# Nanobody variants against a bacterial phosphohexomutase domain

The target is a bacterial alpha-D-phosphohexomutase C-terminal domain-containing protein, possibly just one domain of it. The site spans a helix and the neighbouring strands and loops. All structures and binding outcomes here are computed predictions, with nothing measured in an assay.

Target sequence: MLNYSLFPSSGEINSKLDHPKAAIDRVFLAYEAAAENIDYTDGISMEFADWRFNLRSSNTEPVVRLNVESRGDEALMQEKITAILALLRG

Starting nanobody: EVQLLESGGGEVQPGGSLRLSCAASGFTISDYIMHWYRQAPGKQREWVSTIRYGGKTNYAESVKGRFTISRDNAKNTLYLQMSSLRAEDTAVYYCARGEGVYLSDYVWGQGTLVTVKP

Structure prediction before any mutation:
Amino acid sequence: MLNYSLFPSSGEINSKLDHPKAAIDRVFLAYEAAAENIDYTDGISMEFADWRFNLRSSNTEPVVRLNVESRGDEALMQEKITAILALLRG
Amino acid sequence: EVQLLESGGGEVQPGGSLRLSCAASGFTISDYIMHWYRQAPGKQREWVSTIRYGGKTNYAESVKGRFTISRDNAKNTLYLQMSSLRAEDTAVYYCARGEGVYLSDYVWGQGTLVTVKP
Repeated sequence: MLNYSLFPSSGEINSKLDHPKAAIDRVFLAYEAAAENIDYTDGISMEFADWRFNLRSSNTEPVVRLNVESRGDEALMQEKITAILALLRG
Repeated sequence: EVQLLESGGGEVQPGGSLRLSCAASGFTISDYIMHWYRQAPGKQREWVSTIRYGGKTNYAESVKGRFTISRDNAKNTLYLQMSSLRAEDTAVYYCARGEGVYLSDYVWGQGTLVTVKP
């Protein structure tokens, strides 16, 4: 039984970046104060009232991987994808 | 030299309590994000808890309500108070200074073994 269709999800969005650690730090600083919860199990995951994201880096390439999900709100998900990708690119 | 030295591990019965300590040297713990991780036999290292700048704390769902992370800045020491211990909490517990998202970049202690006997 697959329930993920009730929560719009971006899937994995890969960004090739010159400085992936600094890029992730920019996103962390932008969102950490507003986050309701932060989980470090696999990179960083931040949860908010109606959306969440996960950021992690590749061990072998200068790639940062982003996943964004929302509670039934496609527009919110797309808004946050755009904002986070802009921060990653600095 | 930057070092982290864990202590306080041991054997306990289910429902028991332990307090782990991590003495830090070579840096000031309040300037960094500090973590506890654990590794059970045959499993990958698993995040347990974090204390961030300003003292905000976060917990893995499996330990929320049972474990408490804290620090004593005057002693430069990180703590993990564990209560209501279960068999699945058996693991080597590691103190870590966070450095981005790559675990290989973290500064790690040597670990302290916690065994919860059935």

Numbering runs sequentially along each chain, without an antibody scheme. At the start, binder H35, W47 and T50 gather around target Y40, and binder I33 meets target F28. Binder R52 and N58 lie against target I38, with the arginine also pairing with target E32. From CDR3, V101, Y102 and D105 cover target K21, I24 and S57. Each design edits the parent sequence, meaning the best binder so far.

## Design 1

We try T to W at position 50, and predicted binding drops. This CDR2 threonine rests against target Y40, whereas the tryptophan variant cannot be placed reliably. The indole is probably too bulky here.

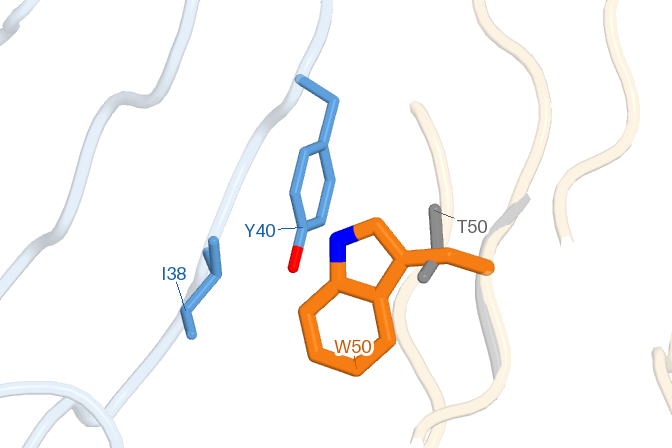
T to W at position 50, overlaid on the parent's pose, with the old side chain gray, the new one orange and target I38 and Y40 blue. In every panel, a dashed line is a polar contact in that particular model; the text follows the consensus of the predictions, so the two can differ.

## Design 2

For H to D at position 35 with Y to N at position 102, the prediction is worse. Binder H35 normally meets target Y40, while binder Y102 contacts target K21 and hydrogen-bonds to S57. No dependable pose emerges without these rings, and either edit could be responsible.

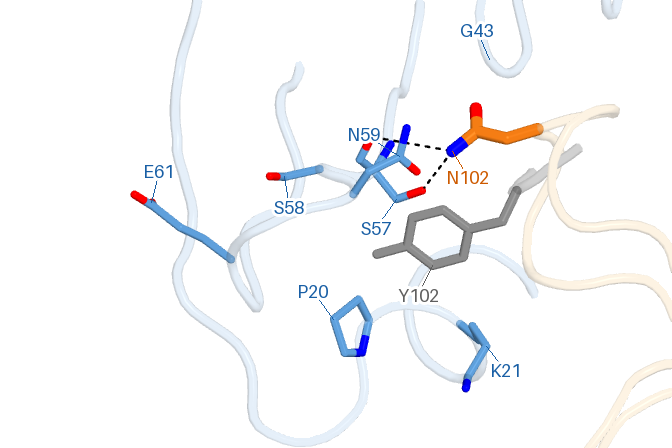
Y to N at position 102, among target residues including P20, K21 and S57.

## Design 3

With R to Y at position 52, the binder is predicted to grip less well. The CDR2 arginine forms a salt bridge with target E32 and leans on I38. The variant's placement is uncertain, plausibly because tyrosine cannot supply that charge.

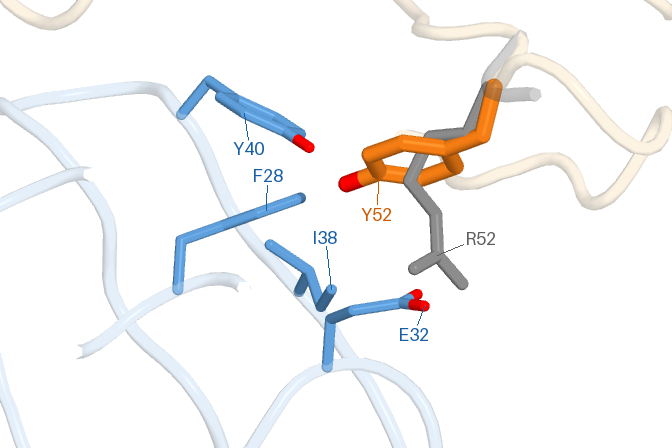
R to Y at position 52, overlaid on the parent's pose beside target F28, E32, I38 and Y40.

## Design 4

We try E to V at position 99, and predicted binding rises sharply. The CDR3 glutamate has no consistent partner, and valine only grazes target D25 and F28. The benefit may come from removing a negative charge near an aspartate and a hydrophobic ring.

Elsewhere, binder R52 gains a hydrogen bond to the target's A35 backbone, binder N58 gains one to target N37, and binder Y53 meets target E32. Binder Y102 loses its hydrogen bond to target S57, and binder D105 its salt bridge to target K21. This becomes the parent sequence.

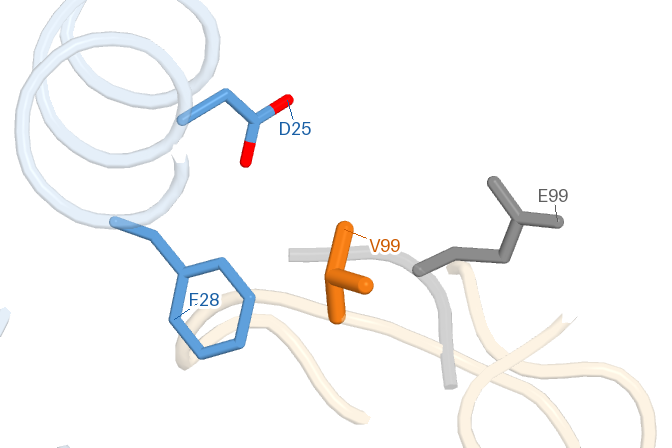
E to V at position 99 near target D25 and F28, with the old binder overlaid on the new pose.

## Design 5

For T to Y at position 50, the prediction is far worse. Tyrosine keeps the contact with target Y40 and reaches I38, hydrogen-bonding to its backbone. Other polar contacts form too, but binder N58 loses its hydrogen bond to target N37 and its packing against I38. As with tryptophan, a large ring may crowd its neighbours.

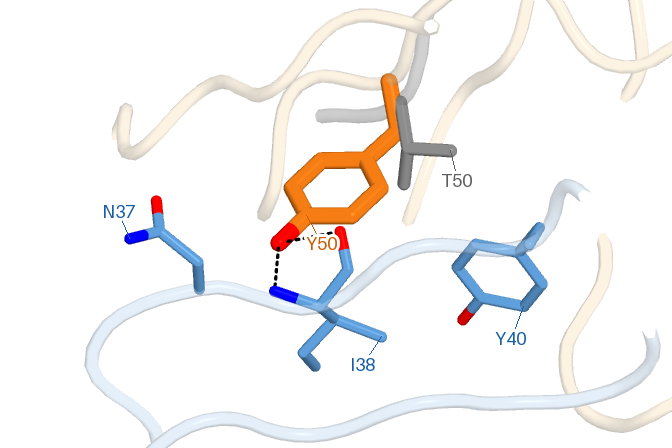
T to Y at position 50, with target N37, I38 and Y40.

## Design 6

With R to Q at position 52, the modelled grip is much weaker. In the parent sequence, arginine hydrogen-bonds to the target backbone at E32 and A35, alongside its salt bridge and packing. Glutamine is shorter and neutral, and gives no convincing pose.

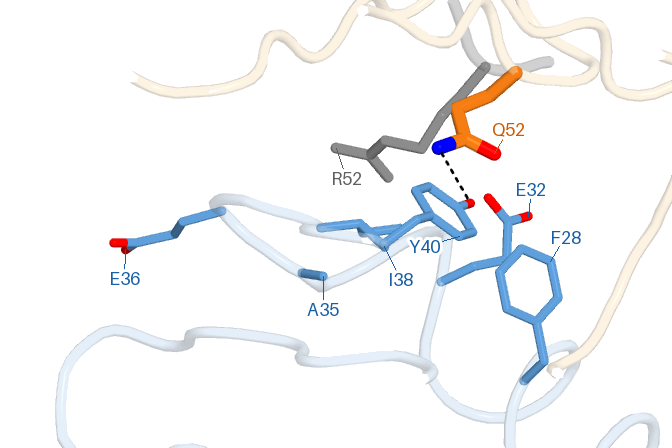
R to Q at position 52, among target residues including E32, A35 and I38.

## Design 7

We try R to N at position 52, and predicted binding falls steeply. Again the binder cannot be placed with confidence. Tyrosine, glutamine and asparagine can all donate hydrogen bonds, so arginine's combination of reach and a charged guanidinium group seems to be what matters.

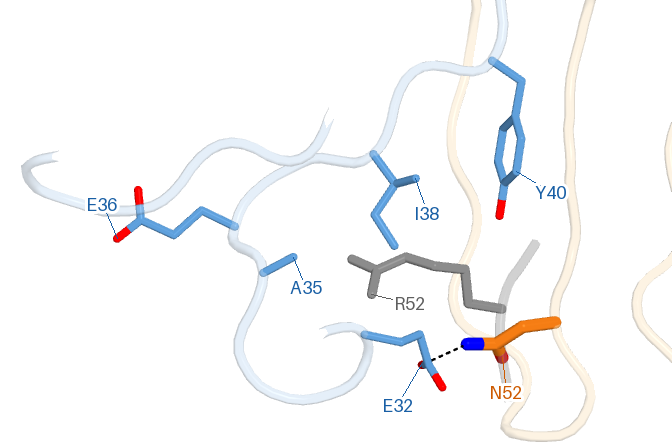
R to N at position 52, among target residues including E32, A35 and I38.

## Design 8

For Y to W at position 102, the prediction is far worse. Both rings at this CDR3 position lie against target P20, K21, I24 and S57, and binder D105 even regains its salt bridge to target K21. The contacts do not explain the loss.

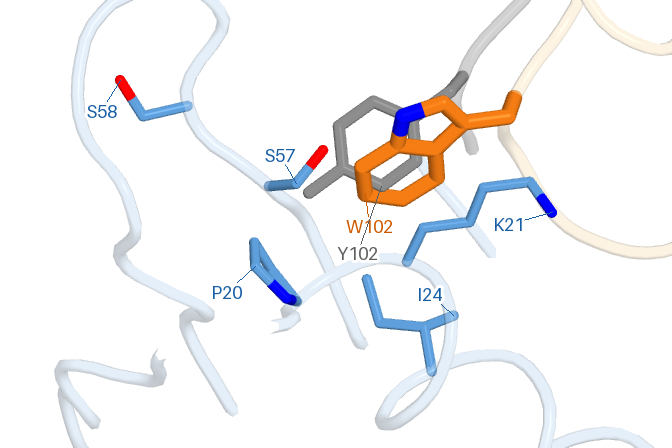
Y to W at position 102, with target P20, K21, I24, S57 and S58.

## Design 9

With T to L at position 50 and Y to R at position 53, the binder is predicted to grip better. Leucine touches target I38 as well as Y40, adding hydrophobic contact without a rigid ring. Binder R53 forms a salt bridge with target E32, where tyrosine simply rested against it.

Binder R52 gives up its own bridge but keeps its backbone hydrogen bonds, and binder K56 gains one to the target's E36 backbone. Neither edit is tested alone, so the credit cannot be assigned. Both enter the parent sequence.

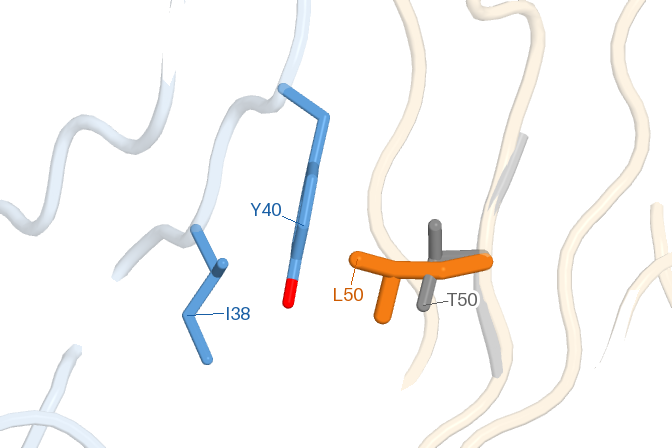
T to L at position 50, with target I38 and Y40.

## Design 10

We try V to I at position 99, and predicted binding rises. Valine by now sits against target F28, while isoleucine extends along the helix to D25 and L29 as well. The extra carbon appears to fill this surface better, and the edit is carried forward.

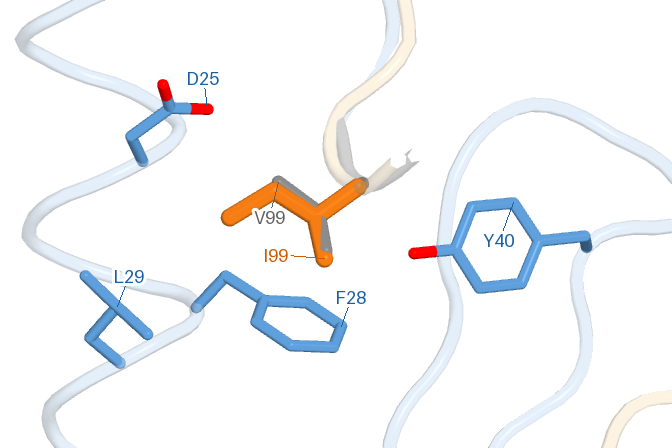
V to I at position 99, with target D25, F28, L29 and Y40.

## Design 11

For G to I at position 100, the prediction is far worse. This CDR3 glycine skims target I24, D25, Y40 and I44, whereas isoleucine brushes only D25. Binder I99 also loses target F28 and L29, and binder V101 loses target G43. Glycine probably lets the loop settle close to the surface.

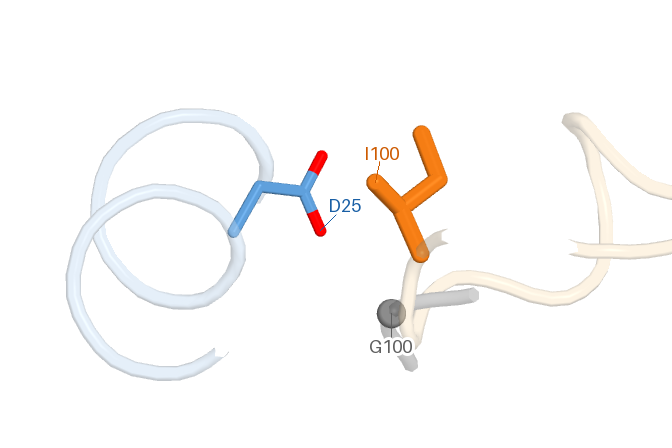
G to I at position 100 near target D25, with the old binder overlaid on the new pose.

## Design 12

With D to Y at position 105, the modelled grip is about the same. Either side chain at this CDR3 position rests against target K21. The aspartate has no salt bridge to lose at this stage, which may explain the tolerance. The parent sequence keeps D105.

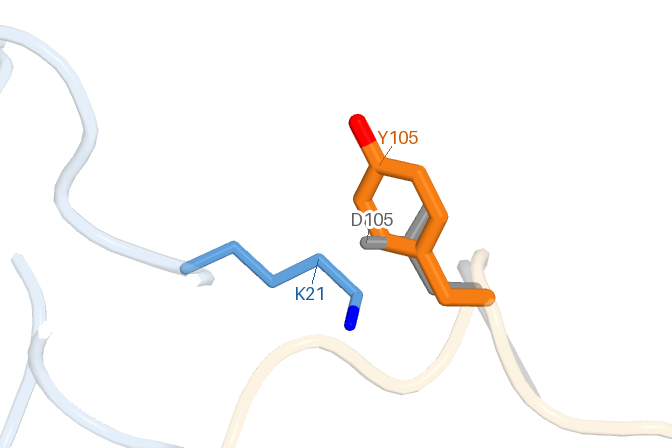
D to Y at position 105, with target K21.

## Design 13

We try H to M at position 35 with Y to F at position 106, and predicted binding drops sharply. Methionine preserves the CDR1 contact with target Y40, but phenylalanine loses the tyrosine's faint touch on that residue. Binder I99 also loses target D25, and binder V101 loses target G43 and I44. That suggests CDR3 has shifted, though either edit could be the cause.

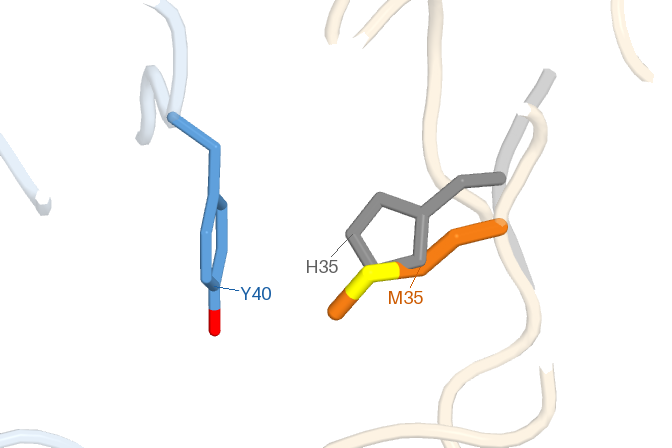
H to M at position 35, with target Y40.

## Design 14

For V to Y at position 101, the prediction is far worse. Valine nestles among target I24, G43, I44 and S57. Tyrosine trades target I44 for R56 and hydrogen-bonds to the S57 backbone. Binder Y102 also gains a hydrogen bond to target S57, while binder I99 loses target D25. The new bonds apparently cannot replace a compact hydrophobic fit.

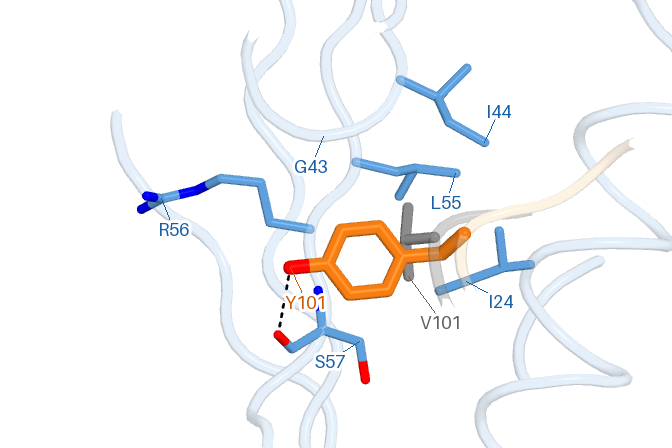
V to Y at position 101, among target residues including I24, I44, R56 and S57.

## Design 15

With D to Q at position 105, the predicted grip is essentially unchanged. Glutamine lies against target K21 as aspartate and tyrosine do, so the negative charge looks dispensable. The parent sequence stays as it is.

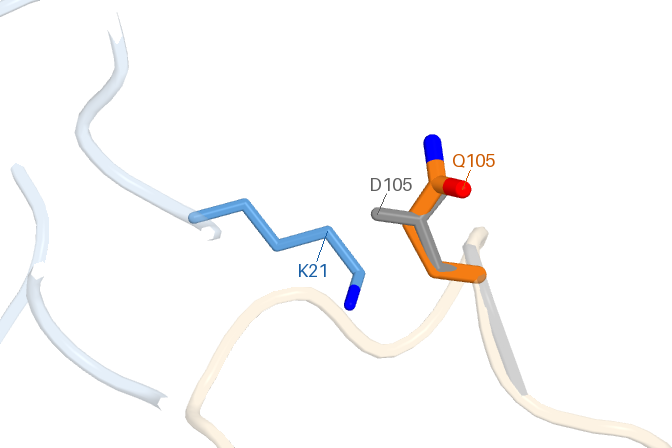
D to Q at position 105, with target K21.

## Design 16

We try Y to L at position 102, and predicted binding drops. Tyrosine spans target P20, K21, I24 and S57, but leucine retains only K21, and binder V101 loses target S57 too. Since tryptophan also fares poorly, tyrosine's particular shape or hydroxyl seems more important than hydrophobic bulk.

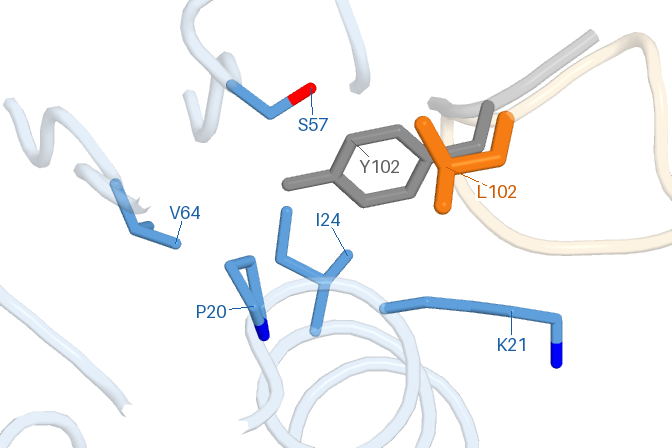
Y to L at position 102, with target P20, K21, I24, S57 and V64.

## What the target wants

The best overall is design 10, predicted to bind far better than the start and with a confidently modelled interface. It carries T to L at position 50, Y to R at position 53 and E to I at position 99.

Final sequence: EVQLLESGGGEVQPGGSLRLSCAASGFTISDYIMHWYRQAPGKQREWVSLIRRGGKTNYAESVKGRFTISRDNAKNTLYLQMSSLRAEDTAVYYCARGIGVYLSDYVWGQGTLVTVKP

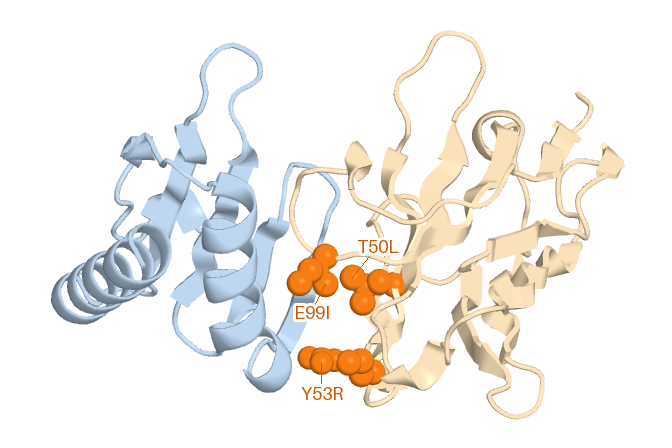
The final complex, with the target pale blue, the binder pale orange and side chains that differ from the start as orange spheres.

The predictions favor a close-fitting, largely hydrophobic CDR3: isoleucine at 99 against target D25, F28 and L29, glycine at 100, compact valine at 101 by target I24 and I44, and tyrosine at 102 across target P20, K21 and S57. Binder position 105 is tolerant, accepting aspartate, tyrosine or glutamine.

In CDR2, they favor arginine at 52 reaching the target backbone and, as a pair, leucine at 50 against target I38 and Y40 with arginine at 53 beside target E32. Binder I33, H35, W47 and N58 complete the interface, though none is tested alone.

They disfavor large aromatics at binder positions 50 and 101, neutral replacements at 52, glutamate at 99, bulk at 100, tryptophan or leucine at 102, and methionine at 35 combined with phenylalanine at 106. On this surface, extra modelled hydrogen bonds do not appear to compensate for a poorly fitting side chain.